# A minibinder for asymmetrical bis(5'-nucleosyl)-tetraphosphatase

Our target is bis(5'-nucleosyl)-tetraphosphatase (asymmetrical) from the Parcubacteria group.

Target sequence: MDQEISAGIVVYRRTQEGPKFLVLYHGHNYWNFAKGKIESEEKSFAAALRETREETGLGEKDLRITRNFKAYERFHFRRSGKQVFKIVIFYMAETTKHEIKISHEHQGYAWFLYNEAKGILGKYKDSQKVLRKAYEHLRPKSDRSRPANPQRPNPNLPGGGAPRRIPPSVPGSR

Starting binder: MKELEFRLRNDPNPSLRISERDDGSFAFEVTLGEPGSRAEVYAPDPDSVIRVALSIFLNYAGGFDLEELQAALEAFPQRRRR

Every structure and binding effect here is a computer prediction, not a measurement.

## 1. R21F and Y42L

We begin with two substitutions on binder strands. R21 forms a salt bridge with target E99, while Y42 rests against target Y109 and shares a backbone hydrogen bond with it.

The mutant is a far poorer predicted binder than the start, which remains our incumbent, the best design so far. It cannot be placed reliably on the target. Phenylalanine cannot form the salt bridge, which may matter, but either substitution could be responsible.

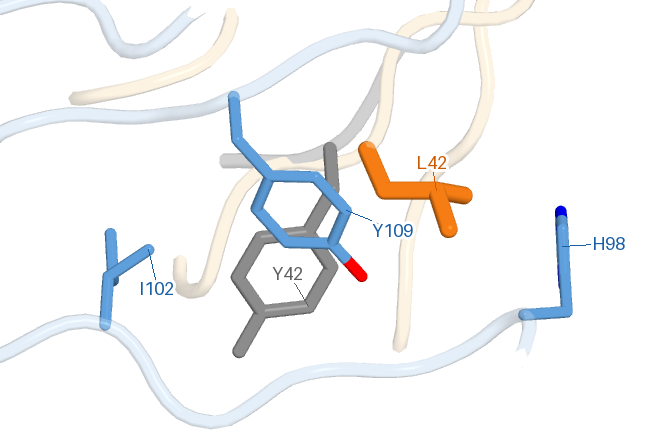
Y42L near target H98, I102 and Y109, with the old side chain gray, the new one orange and target residues blue. Throughout, dashed lines are the polar contacts of just the one model drawn; only those that persist from model to model count as bonds in the text.

## 2. Y42N

Now Y42, the neighbor of target Y109, alone becomes asparagine.

This mutant is inferior by the score, and its position on the target is uncertain. A small polar amide is probably a poor replacement for nonpolar packing against an aromatic ring.

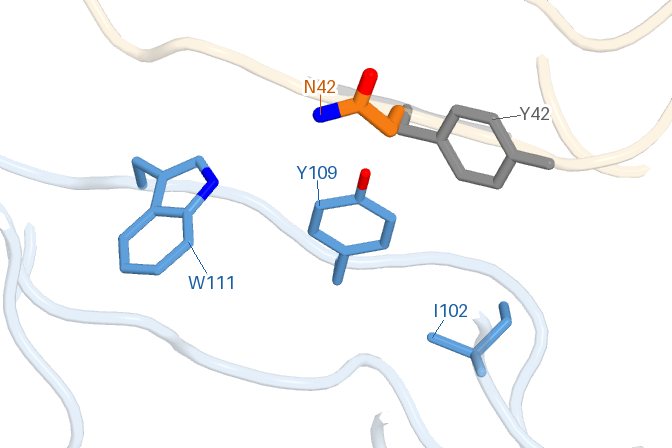
Y42N beside target I102, Y109 and W111.

## 3. R21Y and S55L

R21 pairs with target E99. S55, on the binder's helix, touches target Y25 and hydrogen-bonds to N29 and W31.

We get a much poorer predicted binder, with no dependable docking. Both substitutions remove a polar group that had a partner, so either might explain it.

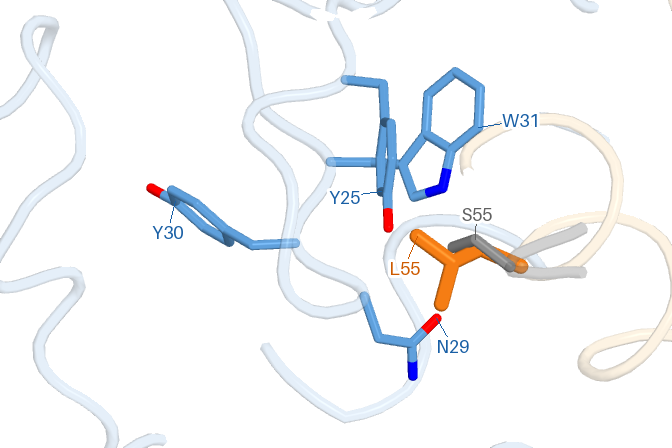
S55L near target Y25, N29 and W31, with the mutant laid onto the earlier design's pose.

## 4. S37A and Y42L

S37, in a binder loop, hydrogen-bonds to target E116, and Y42 lies against target Y109.

By the score, the pair is far inferior, and the model offers no trustworthy complex. Alanine lacks the hydroxyl for that bond, though we cannot separate its effect from leucine's.

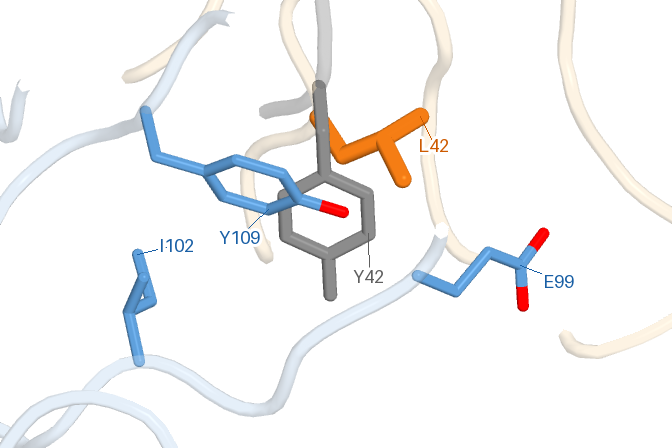
Y42L beside target E99, I102 and Y109.

## 5. P44K and V52I

P44, just past the binder's fourth strand, touches target I102 and Q107. V52, on the helix, sits against target Y25 and W31.

The mutant is a better predicted binder and becomes the incumbent. K44 hydrogen-bonds to the backbone of target H104 and H106 and adds a backbone-to-backbone bond with Q107. I52 keeps both aromatic neighbors. Proline has no backbone NH, so replacing it may extend the strand pairing, while isoleucine may fill its space better. Either could carry the gain.

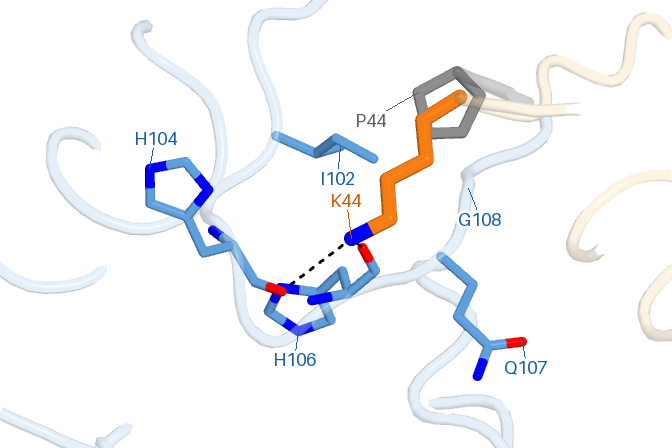
P44K among target I102, H104, H106 and Q107.

## 6. A39N

A39, on the fourth strand, touches target F112.

By the score, the mutant is level with the incumbent, so we leave it behind. N39 keeps F112, reaches target E116 and hydrogen-bonds to the backbone of target L113. But binder S37 loses its bond to E116, and binder I56 loses target W31. Gains and losses seem to cancel.

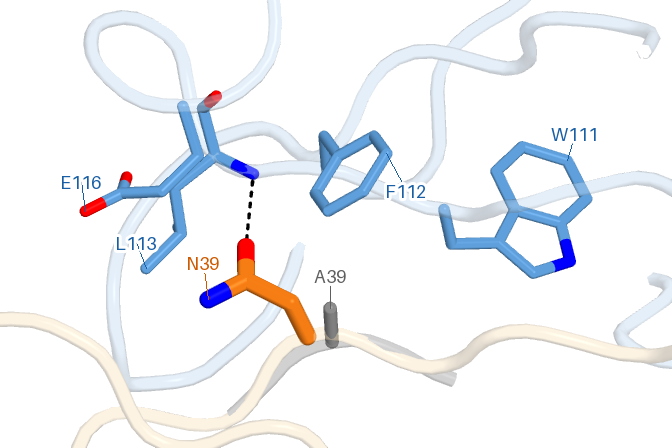
A39N near target F112, L113 and E116, with the old binder laid onto the new pose.

## 7. F6Y and Y60V

F6, on the first strand, has no lasting contact with the target. Y60, on the helix, only grazes target E116.

Together they are superior by the score, and both go forward. Y6 still has no stable partner, but V60 nestles against target E116 and I120, and binder I56 trades target I120 for F112. A compact side chain may suit this helical patch, though Y6 could contribute through the binder's fold.

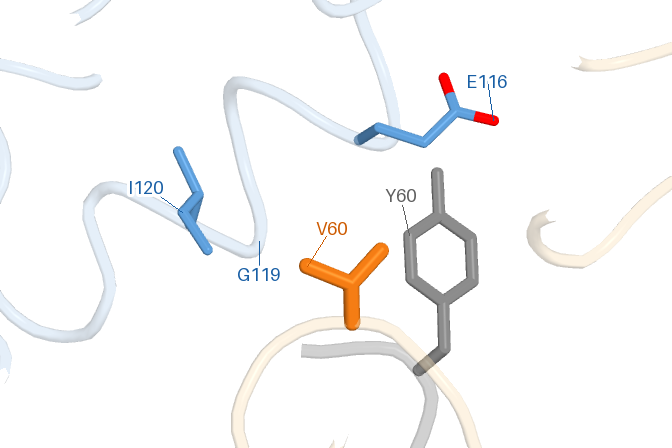
Y60V facing target E116, G119 and I120, with the old binder laid onto the new pose.

## 8. S37L and I52Y

S37 hydrogen-bonds to target E116, and I52 leans on target Y25 and W31.

This is a far poorer predicted binder, without a convincing placement. Leucine forfeits the hydroxyl, and tyrosine may be too bulky where valine and isoleucine both fit. We cannot tell which matters more.

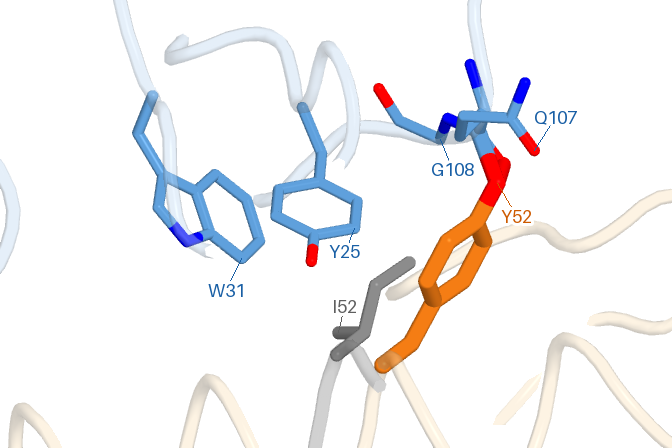
I52Y near target Y25, W31 and Q107.

## 9. R38K and A43N

R38, in a loop, hydrogen-bonds through its backbone to target K20. A43, on the fourth strand, just brushes target Q107 and G108.

The mutant proves greatly inferior by the score. K38 makes only glancing contacts. N43 bonds to the backbone of target Q107, but binder K44 loses its backbone bond and packing there, and binder S48 loses Q107 too. The new bond may come at the expense of the strand pairing, although K38 could share the blame.

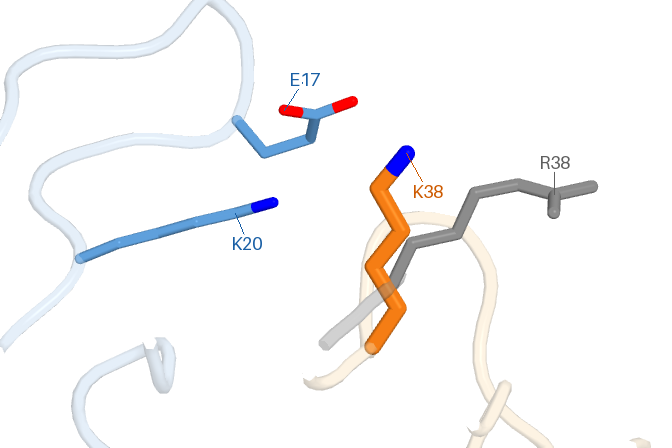
R38K near target E17 and K20.

## 10. E40D

E40, on the fourth strand, forms salt bridges with target R13 and K20. It also lies against target W111, and their backbones hydrogen-bond.

The mutant is a comparable predicted binder, and the incumbent stays. The shorter D40 loses R13 but retains K20 and both W111 contacts. One salt bridge appears to be enough.

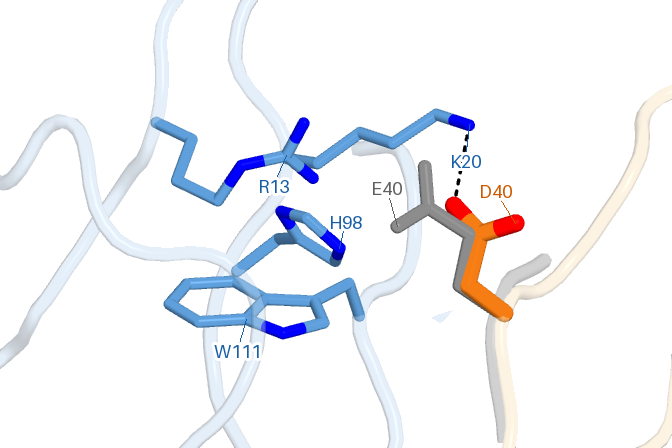
D40 from the E40D substitution, with target R13, K20 and W111.

## 11. K44Y and N59Q

K44 hydrogen-bonds to the backbone of target H104, H106 and Q107. N59, on the helix, bonds to target N29 and touches I120.

The result is a much poorer predicted binder whose docking is unresolved. Tyrosine may not fit where the flexible lysine does, or glutamine's extra carbon may misplace the amide.

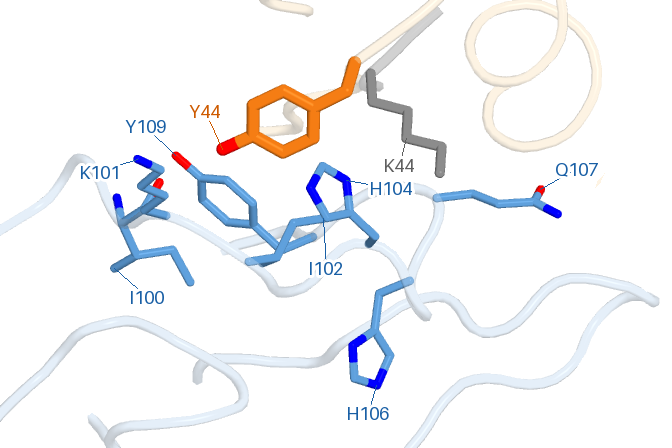
K44Y among target I102, H104, H106 and Q107.

## 12. R38P

We return to R38 and its backbone bond to target K20.

Proline makes a better predicted binder, and we adopt it. The backbone bond survives, while neighboring binder S37 leaves target E116 to hydrogen-bond with E17 and K20. Proline probably stiffens the loop in a useful shape, and removing a positive charge near K20 may also help.

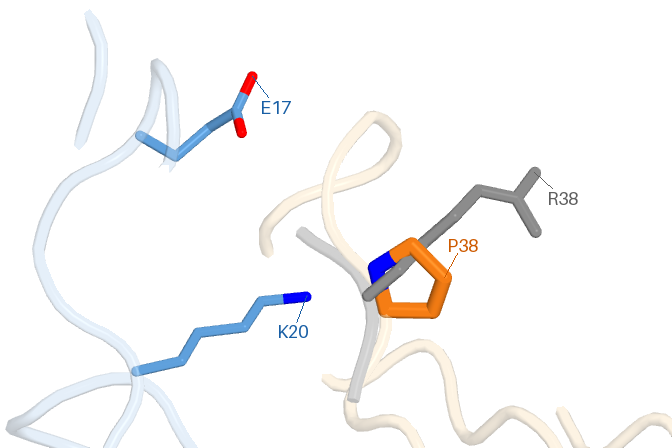
R38P beside target E17 and K20.

## 13. Y42L

Here Y42L comes alone. In this incumbent, Y42 touches target I102 and Y109 and shares a backbone bond with Y109.

The score is essentially unchanged, so tyrosine stays. L42 gives up I102 but preserves both Y109 contacts. Leucine apparently supplies the nonpolar surface that asparagine lacks. That casts suspicion on R21F and S37A in mutants 1 and 4, although the background has since changed.

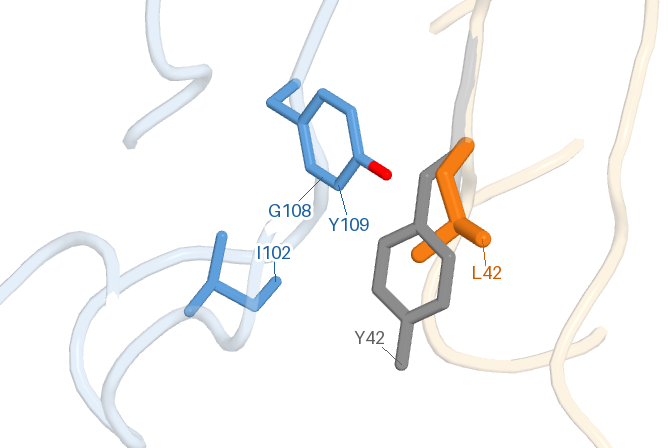
Y42L next to target I102, G108 and Y109.

## 14. R21K and L32M

R21 forms its salt bridge with target E99, and L32, in a loop, touches target E116.

As a predicted binder, the mutant roughly matches the incumbent, which we keep. K21 maintains the bridge, and M32 adds target F112. Preserving charge at one position and nonpolar character at the other probably explains the tolerance.

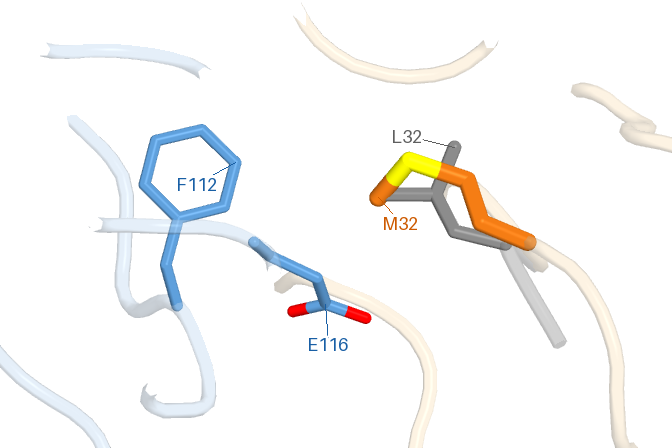
L32M near target F112 and E116.

## 15. E40L and S48H

E40 engages target R13, K20 and W111. S48, on the helix, touches target Q107.

This pair is far inferior by the score. L40 retains only the backbone bond to W111. H48 still touches Q107, but binder K44 no longer packs there. Since aspartate is tolerated at 40, losing the charge is a plausible cause, though the larger histidine may contribute.

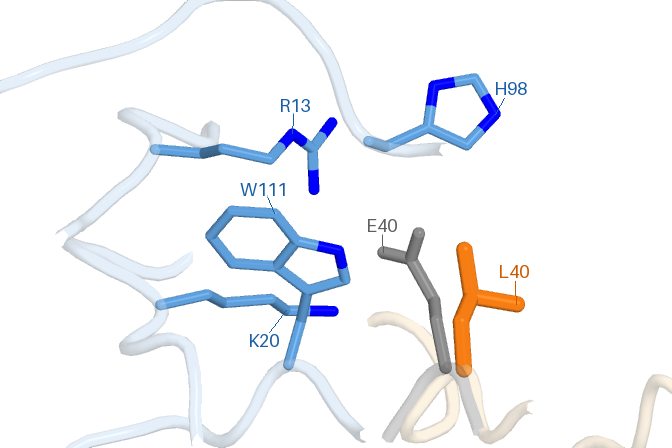
E40L near target R13, K20 and W111.

## 16. F28M and Y42L

F28, on the third strand, has no persistent target contact. Y42 touches target I102 and Y109.

The mutant is superior by the score and takes over as incumbent. L42 retains Y109, M28 has no regular target partner, and binder S55 now also packs against target W31. Because Y42L alone is neutral in the same background, F28M appears to make the difference, at least alongside leucine. The contacts do not clearly explain why.

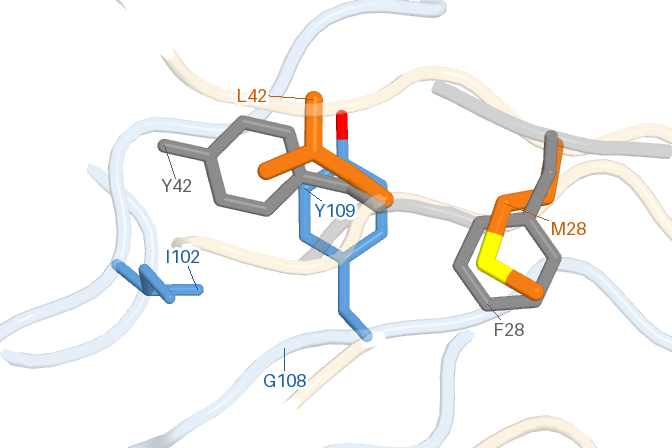
Y42L and F28M, with target I102, G108 and Y109.

## 17. L8F and E29D

L8, in a loop, and E29, on the third strand, both lack stable contacts with the target.

The mutant is neither a better nor a poorer predicted binder, and the incumbent stands. The replacements also lack such contacts, which fits the absence of an effect.

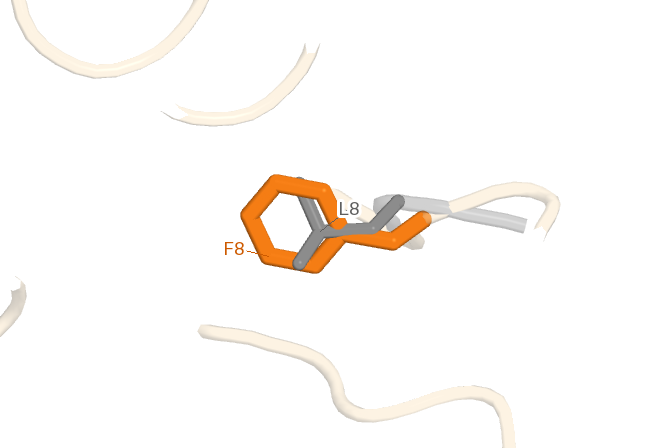
L8F, with no target residue close enough to be drawn.

## What this target wants

Our best design is mutant 16, carrying F6Y, F28M, R38P, Y42L, P44K, V52I and Y60V. It is a far better predicted binder than the start, with a confidently modelled interface.

Final binder: MKELEYRLRNDPNPSLRISERDDGSFAMEVTLGEPGSPAEVLAKDPDSVIRIALSIFLNVAGGFDLEELQAALEAFPQRRRR

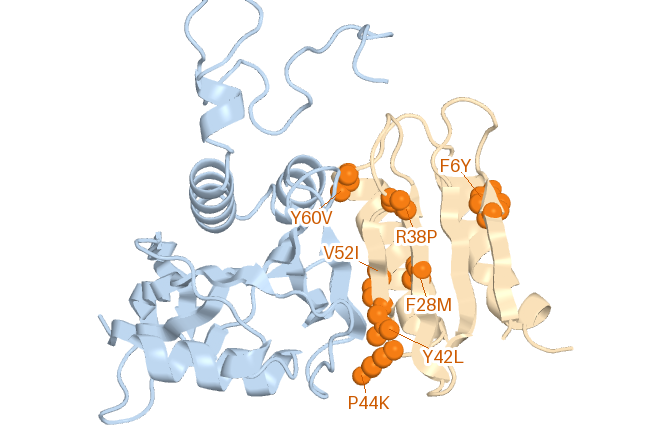
The final complex, with the target pale blue, the binder pale orange and side chains that differ from the start as orange spheres.

The predictions favor a binder strand whose backbone, at positions 40, 42 and 44, pairs with target W111, Y109 and Q107. They favor an acid at binder 40, facing target R13 and K20, tyrosine or leucine at 42, and lysine at 44. Just before that strand, they favor serine at 37 and proline at 38, beside target E17 and K20. Binder 21 does best with a positive charge for target E99.

On the binder's helix, they favor valine or isoleucine at 52 against target Y25 and W31, I56 against W31 and F112, and a compact V60 against E116 and I120. S55 and N59 supply hydrogen bonds to target N29. Away from the interface, methionine at binder 28 appears to help.

The predictions argue against asparagine at binder 42. More tentatively, because these substitutions come in pairs, they discourage removing the charges at 21 and 40 or the hydroxyls at 37 and 55, and adding bulk at 43, 44, 48, 52 or 59.